Q: A glutamate sits on a strand of this target, a ParE-like toxin domain-containing protein, in a site rich in lysine and arginine. What suits an antibody Fv to such a surface?

The target is: MIPAKVQRKAKAILHLYAQKEVQPRKLAGGLGLALEVGYRWRLLSRDKGATWDLVSHERYNKLTRGKKPRTMR

The starting Fv is: VH: QVQLVQSGAEVKKPGASVKVSCKASGYTFTPYFINWVRQAPGQGLEWMGWIFPGRGIADYAQKVQGRVTMTADTSTSTAYMDLRSLRSDDTAVYYCARARYSRGSYRMDVWGQGTTVTVSS VL: DIVMTQTPLSLSVTPGQPASISCKSSQSLLYDDTYHLLYWYLQKPGQPPQLLIYEASNRFSGVPDRFSGSGSGTDFTLKISRVEAEDVGIYYCMQQRQEPRTFGQGTKVEIK

A: Its mutants offer a guide, though every structure and binding outcome here is computed, not measured. H: and L: mark the antibody's heavy and light chains, and target residues have no prefix. Numbering runs sequentially along each chain.

Q: H:Phe52 rests against the target's helical Ala12, His15 and Leu16. Is H:F52L an improvement or a regression?

A: Neither; it is predicted to perform on par with the start, which remains the running best. Leucine loses His15, but its neighbours add helix contacts, perhaps compensating.

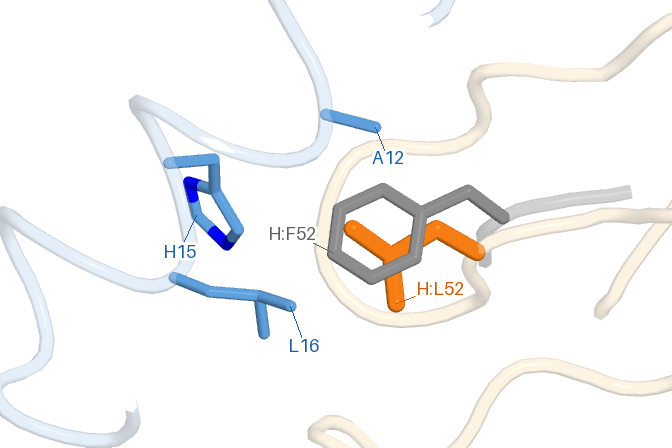
H:F52L beside Ala12, His15 and Leu16, with the old side chain gray, the new orange and target residues blue. Dashes in these pictures mark polar contacts in a single prediction; the text counts only contacts that most of the models share.

Q: H:Asp59 forms salt bridges with Lys5 and Arg8. What follows from changing it along with that phenylalanine, in H:F52M/H:D59E?

A: Probably weaker engagement. No reliable pose emerges, so contacts cannot show which substitution is responsible.

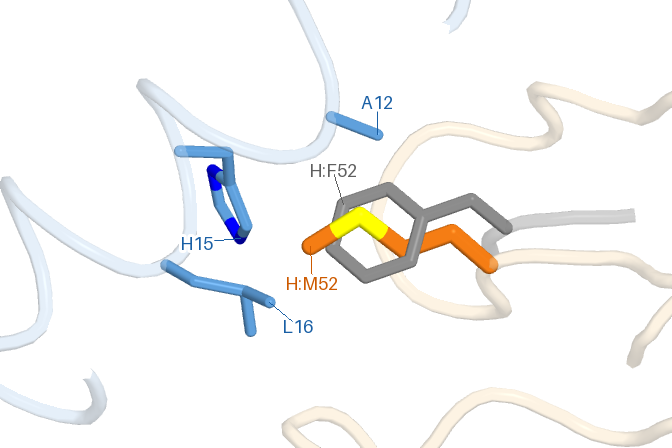
H:F52M beside Ala12, His15 and Leu16.

Q: H:Tyr101 in CDR-H3 touches Ile13 and Leu16 and hydrogen-bonds to the Glu36 backbone. What is the net effect of H:Y101F?

A: A large predicted loss in binding, with the placement left uncertain. Only the hydroxyl is removed, which suggests that its hydrogen bond anchors the loop.

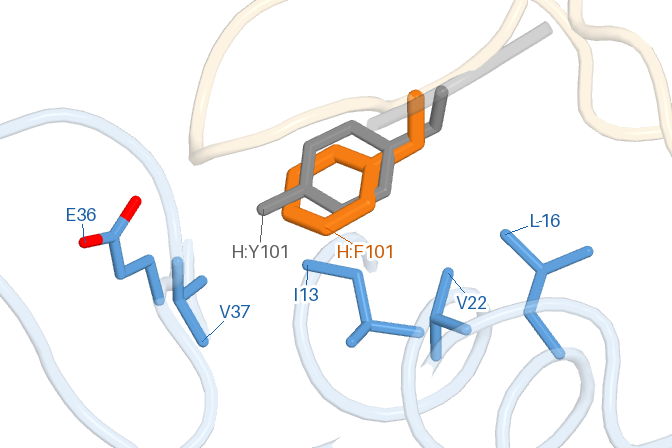
H:Y101F among Ile13, Leu16 and Glu36.

Q: H:Arg55 touches His15, while H:Arg103 pairs with Glu36 and lies against the like-charged Arg25. What is the effect of H:R55S/H:R103A?

A: Negative, by prediction. There is no dependable pose to inspect, but both short replacements may give up useful contacts.

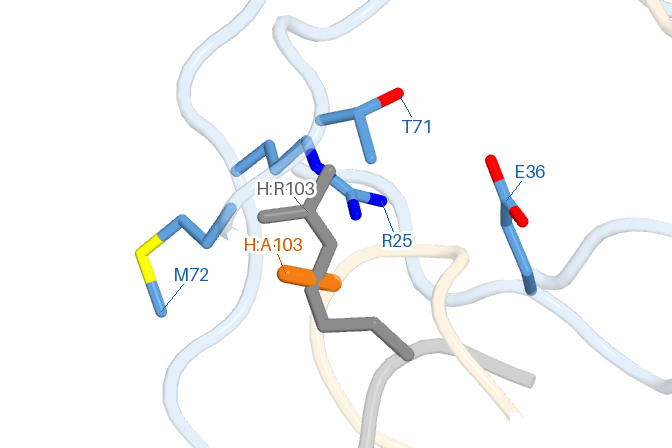
H:R103A near Arg25 and Glu36.

Q: L:Tyr31 in CDR-L1 lies against Glu36, Gly38 and Tyr39, hydrogen-bonding to the Gly38 backbone. Does L:Y31F bind less well?

A: No, it is predicted to bind better and becomes the running best. The ring keeps its packing without the hydrogen bond, and H:Tyr101 gains Val22. This hydroxyl may not repay the cost of shedding its water.

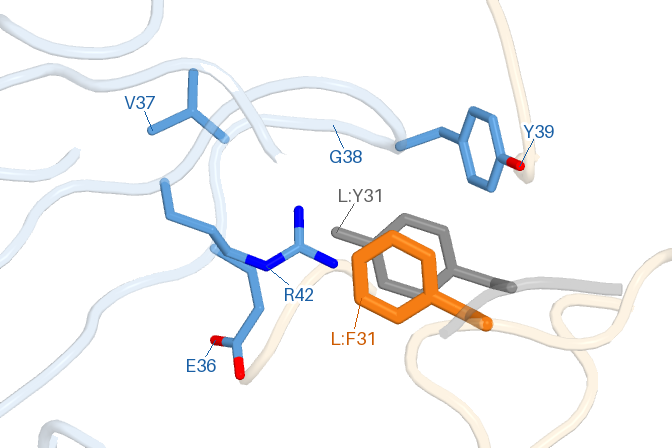
L:Y31F beside Glu36, Gly38 and Tyr39.

Q: H:Pro31 touches Glu21, and L:Arg97 both contacts and hydrogen-bonds to Tyr39. Is H:P31A/L:R97Q an improvement or a regression?

A: A predicted regression. The antibody sits differently, with the alanine making no lasting contact and the glutamine just brushing Arg8. Either lost attachment could be behind the shift.

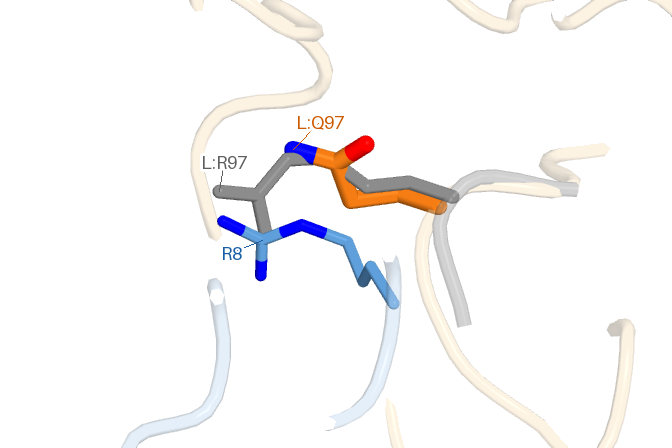
L:R97Q near Arg8, with the old binder laid onto the new pose.

Q: H:P31S/L:L30Q replaces that same proline by Glu21, plus a leucine with no regular target contact. What is the consequence?

A: Probably stronger engagement, and both substitutions carry forward. Serine keeps the Glu21 contact and adds a hydrogen bond, although L:Arg97 loses its bond to Tyr39. L:Gln30 stays unengaged, so serine is the plausible contributor, but the pair does not isolate it.

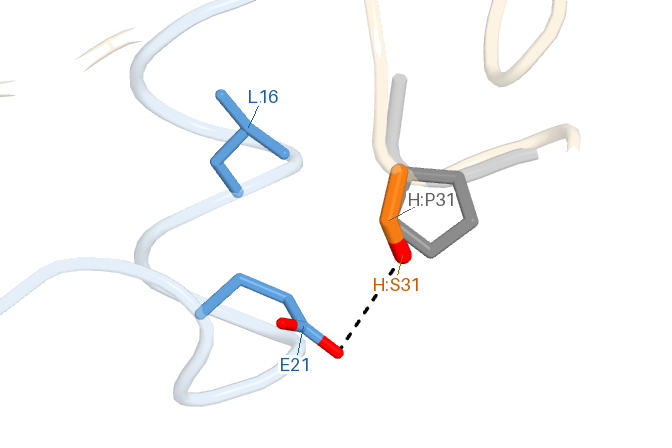
H:P31S near Leu16 and Glu21.

Q: L:Glu99 in CDR-L3 forms a salt bridge with Lys9. What is the net effect of L:E99W?

A: A large loss in computed binding, with no trustworthy pose. A bulky neutral ring presumably cannot replace an acid against this positively charged helix.

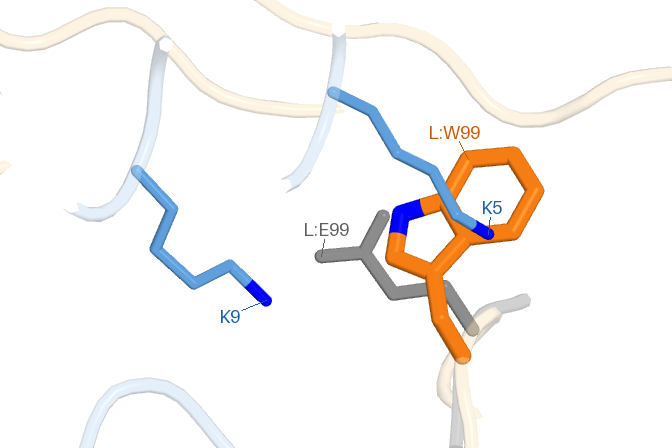
L:E99W near Lys5 and Lys9, laid onto the earlier design's pose.

Q: H:Ser31 bonds to Glu21, and H:Tyr101 now spans Ile13, Leu16, Val22 and the Glu36 backbone. What does H:S31N/H:Y101F do to binding?

A: The predicted effect is negative. In an altered pose, asparagine has no steady partner, while phenylalanine moves to Ala12, His15 and Leu16 and makes a backbone hydrogen bond to Gln19. That fits an anchoring role for the tyrosine hydroxyl, though asparagine may share the blame.

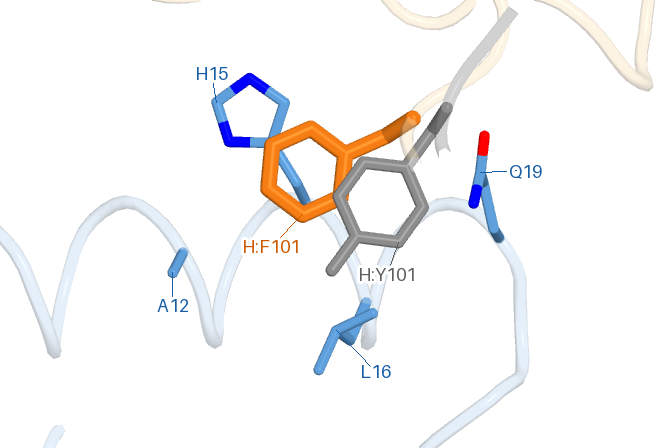
H:Y101F near Ala12, His15, Leu16 and Gln19, with the old binder laid onto the new pose.

Q: H:Trp50 lies against Lys9. Does H:W50D bind less well than the running best?

A: Yes, far less well in the prediction, and no clear pose forms. An acid might seem a natural partner for lysine, but this position probably needs a broad ring against the lysine's hydrocarbon stem.

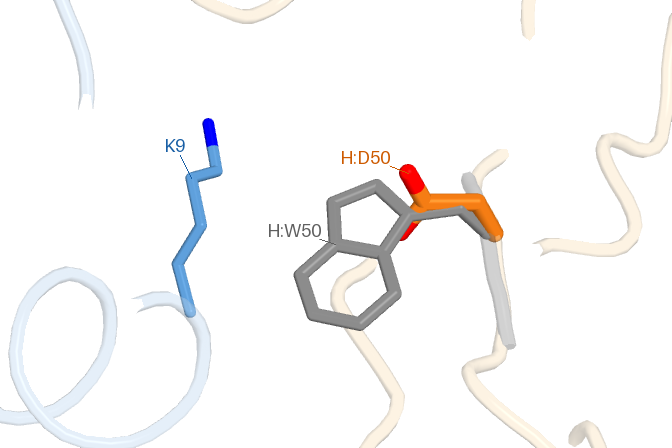
H:W50D near Lys9, laid onto the earlier design's pose.

Q: H:Phe33 touches Ala12, and H:Arg55 touches His15. Is H:F33W/H:R55L an improvement or a regression?

A: A predicted improvement, and the new running best. Tryptophan reaches Ala12 and Leu16, while leucine covers His15 and takes over Lys11 from H:Ile57. H:Tyr101 adds packing against Glu36, and H:Tyr106 bonds to the Val37 backbone. Fuller packing and less positive charge near the helix may both help.

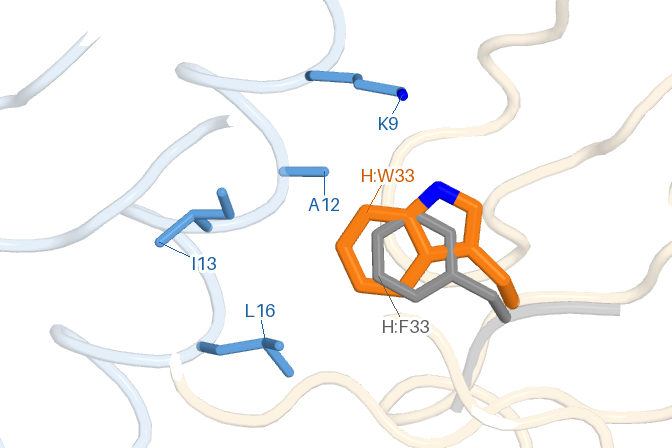
H:F33W among Lys9, Ala12, Ile13 and Leu16.

Q: H:W33F/H:G54A removes that tryptophan from Ala12 and Leu16 and enlarges a glycine that grazes His15. What happens to engagement?

A: Probably no change, so the running best stands. Alanine settles against His15, but phenylalanine loses Leu16, and the newly gained CDR-H3 contacts disappear. A gain and a loss may cancel.

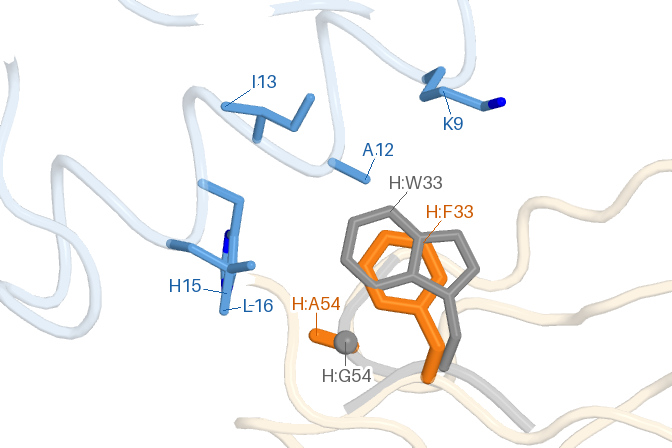
H:W33F/H:G54A near Ala12, His15 and Leu16.

Q: H:Asp59 now touches Lys5 and pairs with Arg8, while L:Glu99 pairs with Lys5 and Lys9. What is the net effect of H:D59W/L:E99Y?

A: A large net loss is predicted, without a credible pose. The likely cause is that aromatic rings leave the helix's positive charges unpaired.

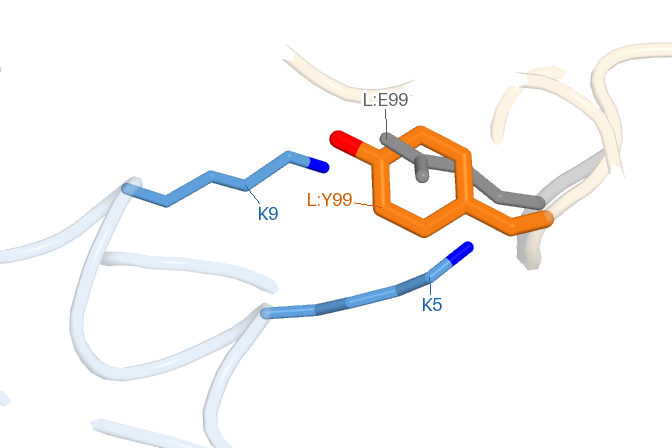
L:E99Y near Lys5 and Lys9, laid onto the earlier design's pose.

Q: L:Asp33 forms a salt bridge with Lys68. What is the effect of L:D33S?

A: Neutral, as modelled, and it is not kept. Serine makes no lasting contact, so this outlying bridge appears dispensable.

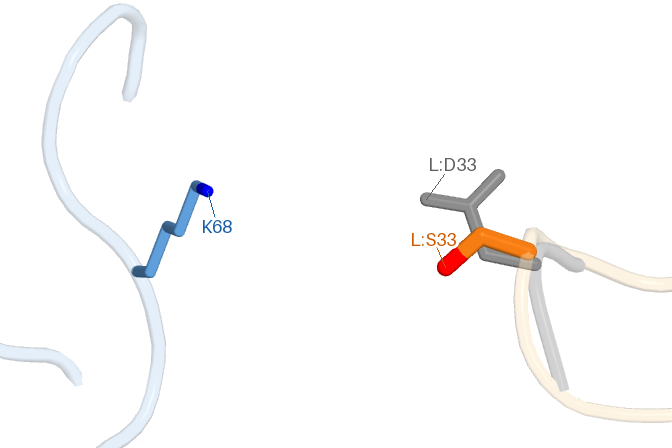
L:D33S near Lys68.

Q: H:Gly54 still only grazes His15, and L:Tyr35 has no consistent target partner. Does H:G54A/L:Y35R bind less well?

A: No, it is expected to bind better and becomes the running best. Alanine presses against His15, and the new arginine just reaches Glu36. H:Ile57 regains Lys11, and H:Arg103 forms its bridge to Glu36 again. Alanine may pay off with H:Trp33 retained, or the added charge near Glu36 may help; the two are not separated.

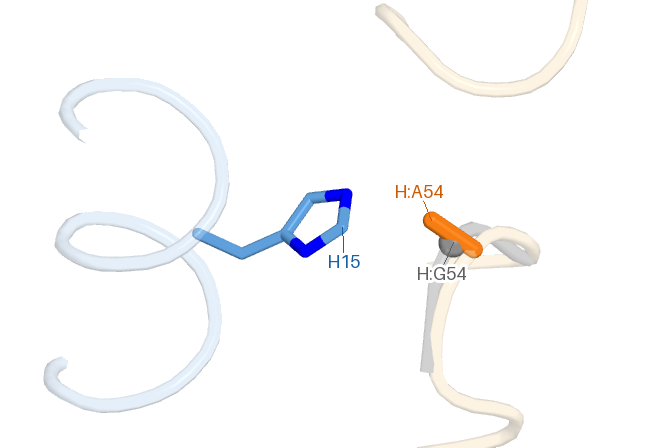
H:G54A beside His15.

Q: H:Leu55 covers Lys11 and His15, and H:Arg103 pairs with Glu36 close to Arg25. Is H:L55D/H:R103K an improvement or a regression?

A: A regression in predicted binding. Aspartate holds no steady contact, lysine scarcely reaches Glu36, and H:Ile57 loses Lys11. H:Gly104 and L:Arg35 gain bonds to Glu36, and L:Glu99 pairs with Lys5, but these apparently cannot offset the lost packing and the H:Arg103 bridge.

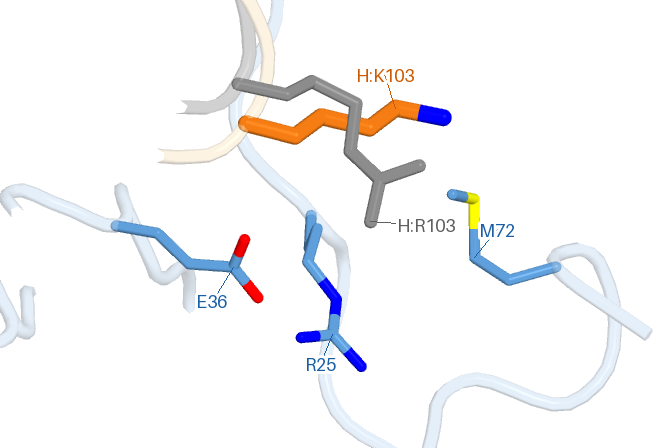
H:R103K near Arg25, Glu36 and Met72.

Q: Which design ranks highest overall?

A: The one carrying H:P31S/H:F33W/H:G54A/H:R55L/L:L30Q/L:Y31F/L:Y35R. It is predicted to bind far better than the start, through a confidently modelled interface.

Its sequence is: VH: QVQLVQSGAEVKKPGASVKVSCKASGYTFTSYWINWVRQAPGQGLEWMGWIFPALGIADYAQKVQGRVTMTADTSTSTAYMDLRSLRSDDTAVYYCARARYSRGSYRMDVWGQGTTVTVSS VL: DIVMTQTPLSLSVTPGQPASISCKSSQSLQFDDTRHLLYWYLQKPGQPPQLLIYEASNRFSGVPDRFSGSGSGTDFTLKISRVEAEDVGIYYCMQQRQEPRTFGQGTKVEIK

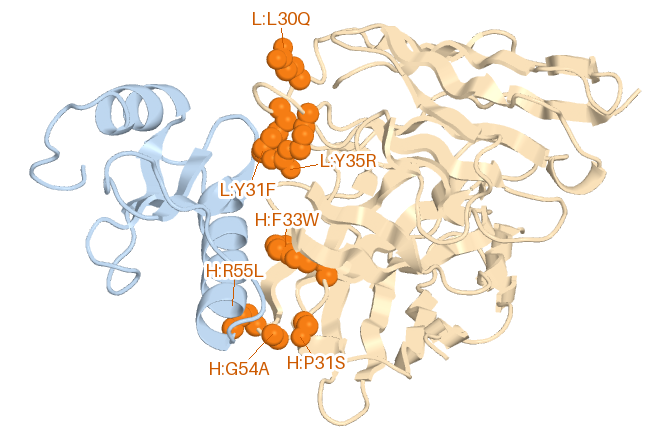
The final complex, with the target pale blue, the binder pale orange and side chains that differ from the start as orange spheres.

Q: What does this target want from a binder?

A: Along the helix, the predictions favor nonpolar packing flanked by acids. H:Trp33 and H:Trp50 supply broad rings near Lys9, and H:Phe52, for which leucine is tolerated, covers Ala12 and Leu16. H:Ala54 and H:Leu55 meet His15, while H:Asp59 and L:Glu99 pair with Arg8 and Lys9.

Beyond the helix, they favor H:Tyr101 with its hydroxyl on the Glu36 backbone, H:Arg103 reaching that glutamate's side chain, a plain ring at L:Phe31, and a small hydrogen-bond donor, H:Ser31, beside Glu21. Several of these preferences rest only on paired substitutions. The clearest things to avoid are removing the H:Tyr101 hydroxyl, trading H:Trp50 for a small acid, and putting an aromatic ring in place of L:Glu99.